# Side-chain swaps in a nanobody against ParE

The target was the plasmid stabilization system protein ParE.

Target sequence: MILSWKKQKKDIQNILKMKIEWTLVSKDDYWNNIEYLESRWSETEVLNFINEVDHSLNLLLKNNIIFKESDYKNVYKLVIIKQITMYYSIENETIYLLRFWNNYQDLNTFKLK

Starting nanobody, numbered sequentially along its chain: QVQLVESGGGLVQPGGSLRLSCAASGFTGRIFSMGWFRQDPGKEREFVAALFVITGETAYADSVKGRFTISRDNAKNTLYLQMNNPKPEDTAVYYCARSTSYRRGLGPEEFDYWGQGTQVTVSS

Modelled complex:
Amino acid sequence: MILSWKKQKKDIQNILKMKIEWTLVSKDDYWNNIEYLESRWSETEVLNFINEVDHSLNLLLKNNIIFKESDYKNVYKLVIIKQITMYYSIENETIYLLRFWNNYQDLNTFKLK
Amino acid sequence: QVQLVESGGGLVQPGGSLRLSCAASGFTGRIFSMGWFRQDPGKEREFVAALFVITGETAYADSVKGRFTISRDNAKNTLYLQMNNPKPEDTAVYYCARSTSYRRGLGPEEFDYWGQGTQVTVSS
């Protein structure tokens, strides 16, 4: 009896495990934003961005938080720091990072593709 | 004190495989990238492979792409280099390295911590 519930609890924890997939665009955005923050702001903002991305990805992996849905169907968004918003989607236990958008850019150029 | 210790070097035949390990200890600060370099006697260290911690991106020298794979085990605080299909020109002392810079530079000047190296010899 006791051994059975411990096995069931372990199996449930394994089922809830998510994974992160970085799109090519999100990787490019990530590094371009680091360059932007360093040149136009400071190293403090770079480190804050890096830390907040790491923290946010950990929260998403634990499936503890559902962030605000964006104007695009099935796409969610999270402000990482005041300058930068992350866009992502979820499909088949996988979190797809779609963009790290610079909030100070002209929104007319915004594209998820 | 901070340490990087390579192991797993030795003699390997062409077409075989070898796995290098780099155990890290004593690190308390943030590390943004980890890498492998190699050096022939009398020459400068040359880039082999790197791993960028946050994105999980990897980079390889053209000469090893498709044959070598960099990976890590966070629980053991260990970096690996899987060397498949080694060639005689892969013979060198291999060093692991860590960088405290968030930049993606791949030159040896971008890395702050180095191991003592492990010899890999590919028979000809």

All structures and binding effects described here came from computation, not from measurement.

1. The first mutant carried R30I+G56E. In the nanobody's CDR1, Arg30 had hydrogen-bonded to ParE's Asn51, while Gly56 in CDR2 had no lasting contact. The pair was predicted to make binding weaker. Ile30 only grazed Asn51 and Glu56 found no partner, so a hydrogen bond may have been lost without compensation.

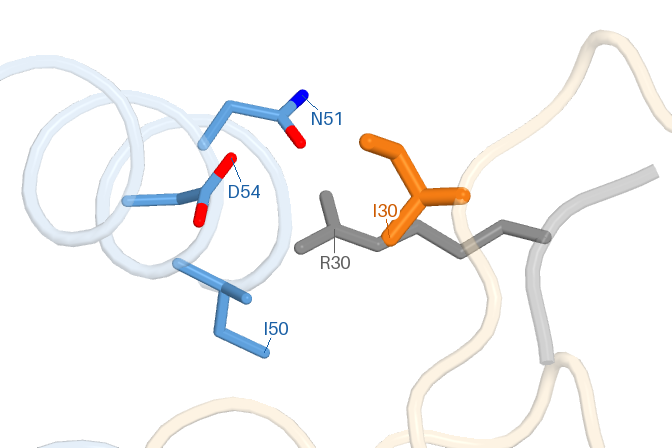
R30I, with the old side chain in gray, the new one in orange, and ParE's Ile50, Asn51 and Asp54 in blue. These views use one predicted model apiece and draw its polar contacts as dashes; some don't hold up in repeat predictions, and the text doesn't count them.

2. G56E+P108A changed nanobody Gly56 and CDR3's Pro108, neither of which had steadily touched ParE. With these swaps applied, binding was expected to persist about unchanged. The new residues also stayed clear of the target, which probably explained the indifference. The starting sequence remained the working design.

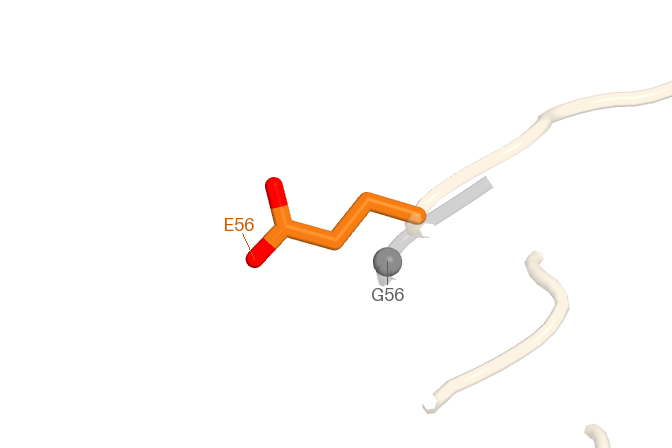
G56E, with no ParE residue near enough to be drawn.

3. R30V+F32M+E57Q replaced Arg30, along with Phe32, which lay against ParE's Ile50, and Glu57, which touched ParE's Lys27 and hydrogen-bonded to its Trp31. The result was modelled as a looser binder than the working design. Val30 met target Asp54 instead of Asn51, Met32 touched both Ile50 and Trp31, and Gln57 kept the old contacts. Losing the Asn51 bond or the negative charge beside Lys27 may have hurt.

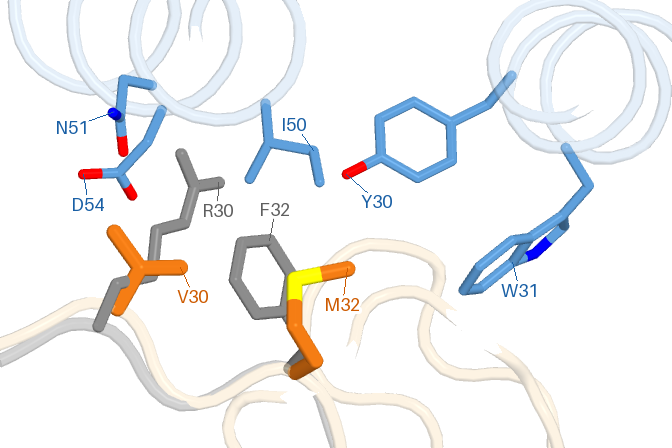
R30V and F32M near ParE's Trp31, Ile50, Asn51 and Asp54, with the old binder laid onto the new pose.

4. F32L+I54W altered the nanobody's contact with target Ile50 and replaced Ile54, which rested on ParE's Trp22 and Tyr30. The swaps made predicted binding weaker. Leu32 still reached Ile50. Trp54 traded the old packing for a backbone hydrogen bond with Trp22, a hydrogen bond to target Asp54, and packing against that aspartate and target Leu57. Nanobody Thr55 left ParE's Trp31 and gained a backbone hydrogen bond with its Lys27, suggesting that the bulky indole had shifted the loop.

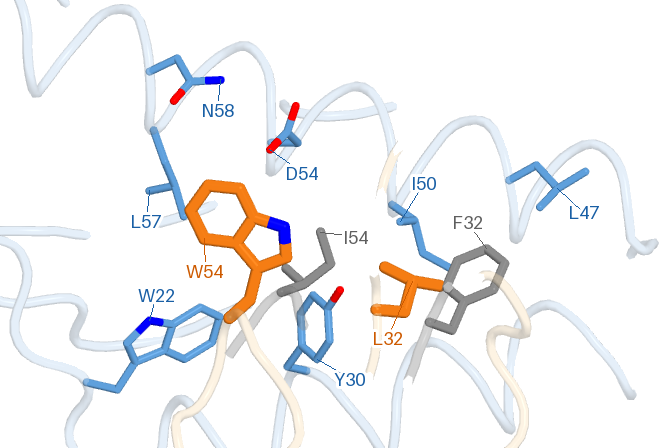
I54W and F32L among ParE's Trp22, Tyr30, Ile50, Asp54 and Leu57.

5. T55G+Y102F+R103N spanned CDR2 and CDR3. Thr55 had touched ParE's Trp22, Tyr30 and Trp31. Tyr102 had nestled among its Ile34, Glu38, Glu43, Val46, Leu47 and Ile50, hydrogen-bonding to Glu38, with which Arg103 formed a salt bridge. Once the swaps were applied, binding was expected to weaken sharply. No reliable bound arrangement emerged, perhaps because the hydroxyl and charge facing Glu38 vanished together with the threonine's packing.

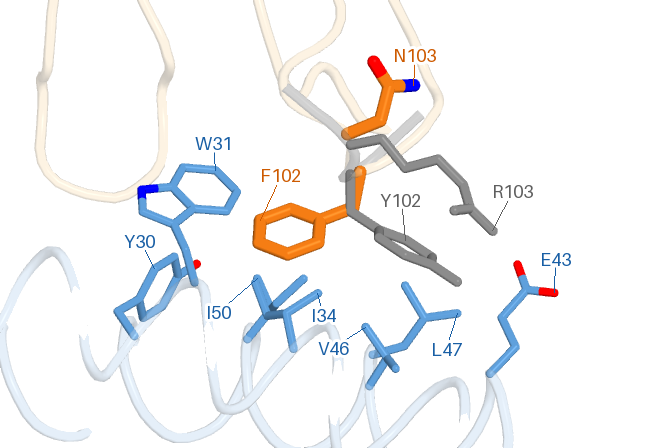
Y102F and R103N laid onto the earlier pose, near ParE's Ile34, Glu43, Val46 and Ile50.

6. I54P+Y102I replaced the isoleucine on ParE's Trp22 and Tyr30 and the tyrosine bonded to its Glu38. This mutant was computed to be a far looser binder than the working design. Pro54 kept only Tyr30, and Ile102 reached just target Trp31, Ile34 and Ile50. Nanobody Arg104 gained a salt bridge to target Glu35, but Arg103 lost its own and Thr55 left Trp31. Isoleucine was probably too short to stand in for the ring.

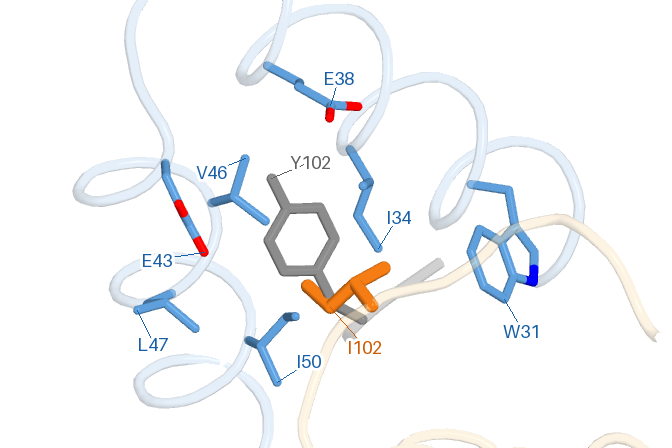
Y102I beside ParE's Trp31, Ile34, Glu38 and Ile50.

7. R30L+Y102N removed the side chains that had hydrogen-bonded to ParE's Asn51 and Glu38. The combination made modelled binding much weaker. The nanobody could not be placed with confidence, but a small, polar asparagine seemed a poor match for the largely hydrophobic patch that Tyr102 had covered.

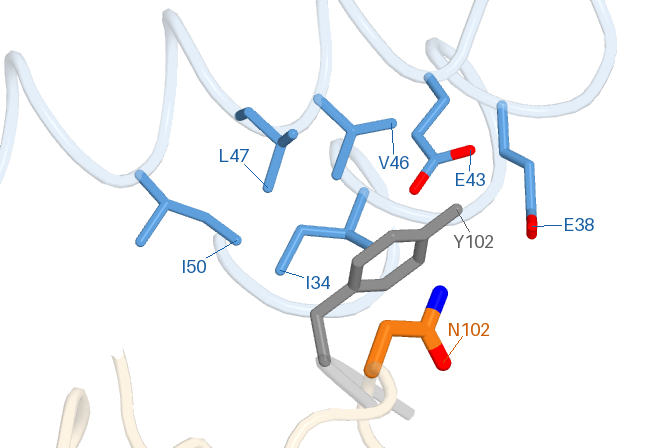
Y102N laid onto the earlier pose, among ParE's Ile34, Glu38, Val46, Leu47 and Ile50.

8. E57D+R103Y shortened the acid beside ParE's Lys27 and Trp31 and replaced the arginine paired with its Glu38. With both in place, the hold on ParE was expected to weaken. Asp57 kept the Trp31 hydrogen bond and formed a salt bridge with Lys27, while nanobody Arg30 gained contact with target Ile50. Tyr103 lay against Glu38 and hydrogen-bonded to it, possibly a poor substitute for a charge pair.

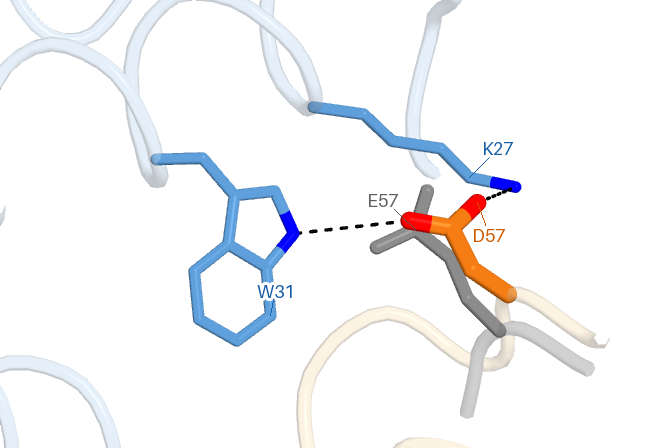
E57D beside ParE's Lys27 and Trp31.

9. I54L+Y102D changed the residue on ParE's Trp22 and Tyr30 and the tyrosine on the patch around its Ile34. The mutant was a looser predicted binder than the working design. It sat differently, with Leu54 touching target Trp22, Lys27 and Tyr30 and making a backbone hydrogen bond with Trp22. Asp102 paired with Lys27, plausibly because an acid did not suit the old site near target Glu38 and Glu43.

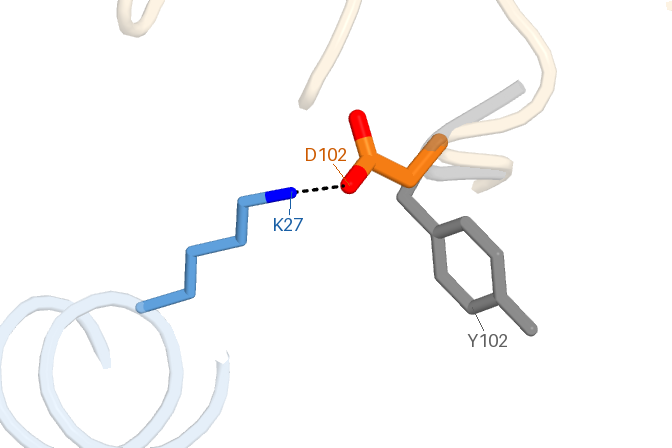
Y102D and ParE's Lys27, with the old binder laid onto the new pose.

10. R30K+R103E exchanged the arginines that had engaged ParE's Asn51 and Glu38. These swaps were predicted to make binding far weaker. There was no trustworthy pose to inspect, although repulsion between the new Glu103 and target Glu38 was a likely contributor.

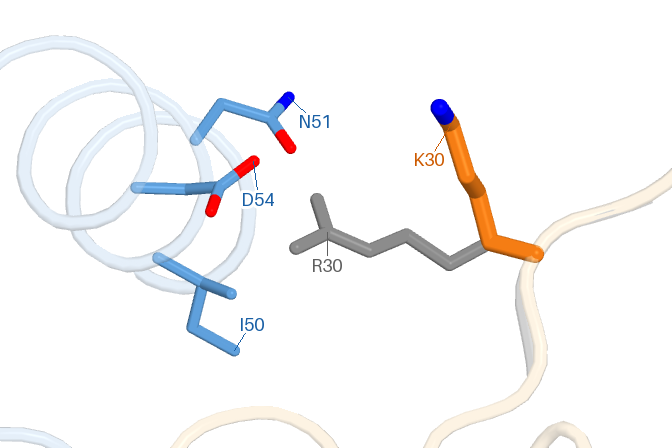
R30K laid onto the earlier pose, near ParE's Ile50, Asn51 and Asp54.

11. T55Y+Y102Q enlarged the threonine against ParE's Trp22, Tyr30 and Trp31 and replaced the tyrosine by its Glu38. When they were applied, computed binding fell steeply. The complex was too uncertain to yield contacts; crowding at position 55 and the missing ring at 102 were both possible causes.

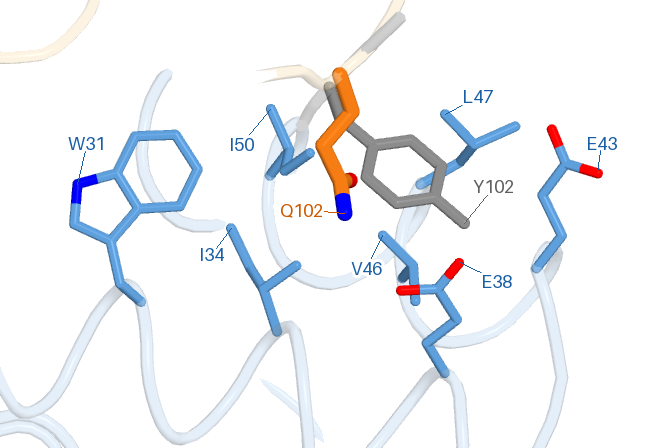
Y102Q among ParE's Trp31, Ile34, Glu38, Val46 and Ile50.

12. R30T+F32E+R103H changed the partners of ParE's Asn51, Ile50 and Glu38, respectively. The resulting nanobody was modelled as a much looser binder than the working design. It settled into no dependable position, perhaps because an acid now faced hydrophobic Ile50 and a mostly neutral histidine faced Glu38.

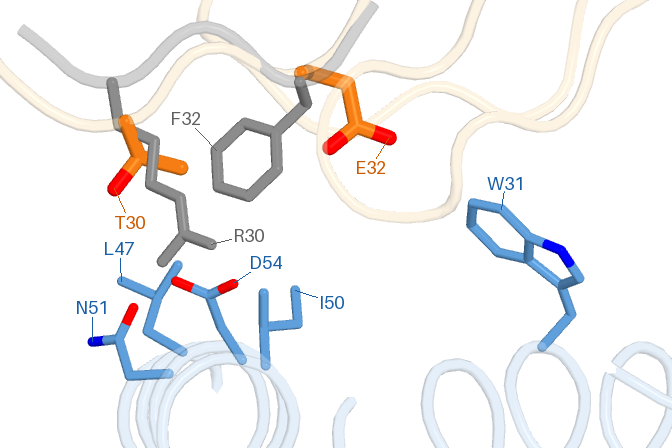
R30T and F32E laid onto the earlier pose, near ParE's Trp31, Ile50, Asn51 and Asp54.

13. I54F+R103F put phenylalanines in place of the isoleucine on ParE's Trp22 and Tyr30 and the arginine bridging to its Glu38. The pair made predicted binding far weaker. No convincing pose was found. Extra bulk at 54, lost charge at 103, or both may have been responsible.

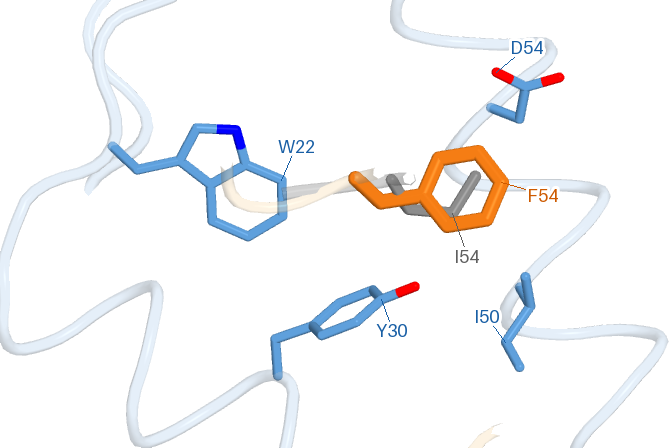
I54F beside ParE's Trp22, Tyr30, Ile50 and Asp54.

14. R30I+S33K+R103K replaced the arginines at ParE's Asn51 and Glu38, plus CDR1's Ser33, which had no stable contact. With these applied, binding was expected to strengthen, and the mutant became the working design. Ile30 rested against Asn51, Lys103 preserved the salt bridge, and Lys33 had no steady partner, while nanobody Thr55 lost touch with target Trp31. These contacts did not explain the gain, and no single swap could be credited.

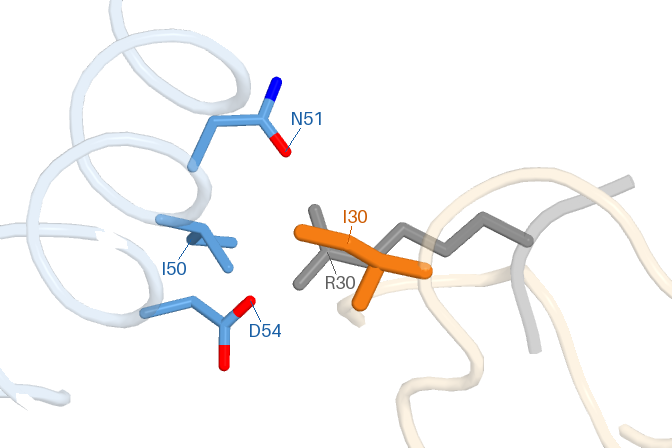
R30I beside ParE's Ile50, Asn51 and Asp54.

15. F52W+E57D+K103R was built on the new working design, where CDR2's Phe52 leaned on ParE's Trp31, Glu57 met its Lys27 and Trp31, and Lys103 paired with its Glu38. The mutant was computed to be the looser binder. The new residues kept those contacts, and Asp57 added a salt bridge to Lys27. Nanobody Ile30 reached target Asp54, but Ile54 came away from both that aspartate and target Tyr30, so disturbed CDR2 packing may have outweighed the additions.

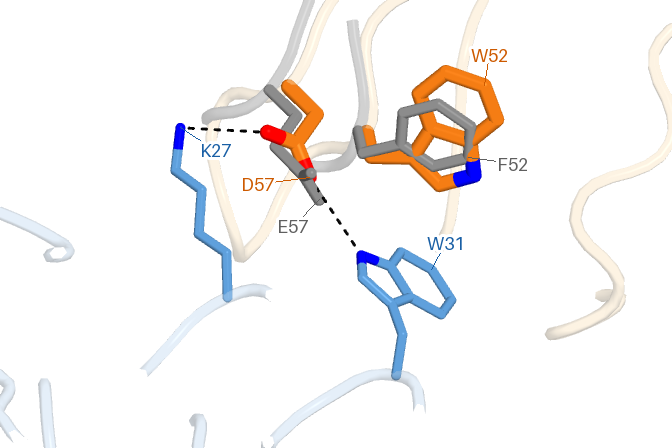
E57D and F52W beside ParE's Lys27 and Trp31.

16. F32L+P108A replaced the phenylalanine on ParE's Ile50 and a proline with no regular target contact. Together they made predicted binding stronger, and both were carried into the working design. Leu32 still lay against Ile50 and Ala108 remained off the interface, so the contacts offered no clear reason. A subtly better fit or a more relaxed CDR3 was possible.

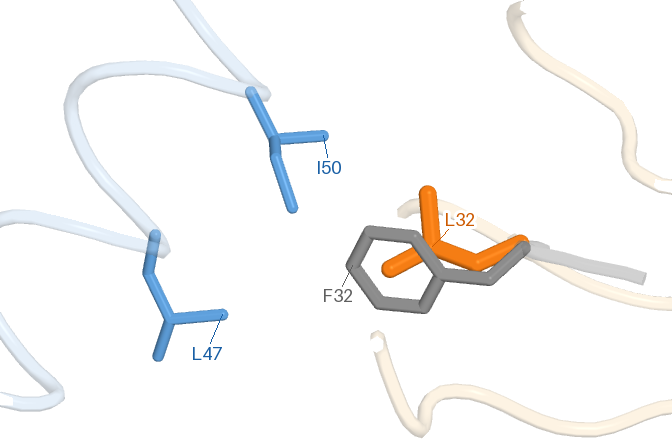
F32L beside ParE's Leu47 and Ile50.

17. F52Y+E57V changed the ring resting on ParE's Trp31 and the glutamate that hydrogen-bonded to that tryptophan and touched target Lys27. With these swaps, binding was expected to weaken greatly. Tyr52 stayed on Trp31 and Val57 on Lys27, but the hydrogen bond was gone. Valine's side chain cannot accept one, which probably mattered, though the added hydroxyl at 52 could also have contributed.

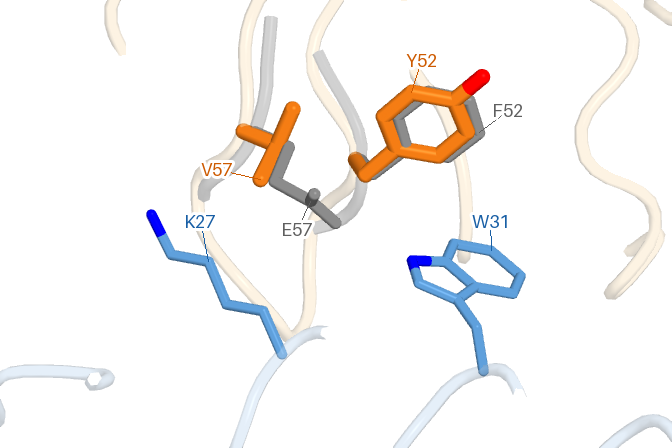
E57V and F52Y next to ParE's Lys27 and Trp31.

18. I30R+Y102F+R104L altered Ile30, by then resting on ParE's Asp54, along with Tyr102, bonded to its Glu38, and Arg104, lying on its Trp31. The result was a looser predicted binder than the working design. Arg30 hydrogen-bonded to target Asn51 and formed a salt bridge with Asp54, and Leu104 stayed on Trp31. Phe102 retained the ring's packing but not the Glu38 hydrogen bond, suggesting that the hydroxyl was useful.

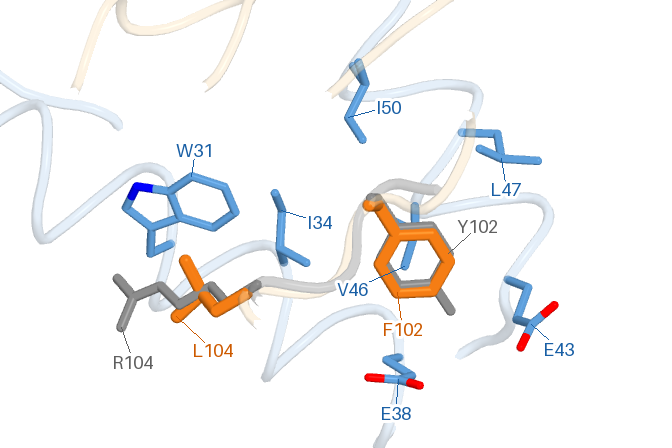
Y102F and R104L among ParE's Trp31, Ile34, Glu38, Glu43, Val46 and Ile50.

The best design overall was mutant 16, which carried R30I+F32L+S33K+R103K+P108A. It was predicted to bind far better than the starting nanobody, with a confidently modelled interface.

Final sequence: QVQLVESGGGLVQPGGSLRLSCAASGFTGIILKMGWFRQDPGKEREFVAALFVITGETAYADSVKGRFTISRDNAKNTLYLQMNNPKPEDTAVYYCARSTSYKRGLGAEEFDYWGQGTQVTVSS

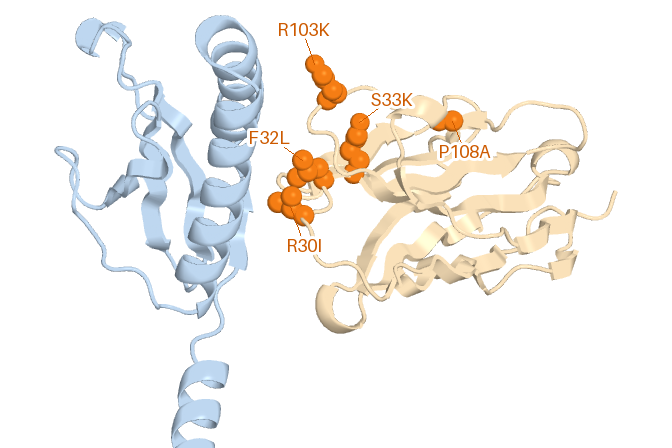
The whole final complex, with ParE in pale blue, the nanobody in pale orange, and side chains that differ from the start as orange spheres.

Against ParE, the predictions favored a CDR3 with tyrosine at 102, its ring covering target Ile34, Glu43, Val46 and Ile50 and its hydroxyl bonding to Glu38. They also favored a positive charge at 103 to pair with that glutamate, with Arg104 lying on target Trp31. In CDR2, they preferred modestly sized Ile54 and Thr55 against ParE's Trp22 and Tyr30, Phe52 on its Trp31, and Glu57 accepting a hydrogen bond from that tryptophan. In CDR1, aliphatic Ile30 and Leu32 met target Asp54 and Ile50, although each appeared in losing combinations too.

The predictions disfavored mutants that replaced Tyr102, neutralized or reversed the charge at 103, put aromatic bulk at 54 or 55, placed an acid at 32, or removed the hydrogen bond at 57. Because the swaps always came in groups, these preferences were inferences, but the pattern favored preserving the CDR2 and CDR3 contacts over adding new salt bridges.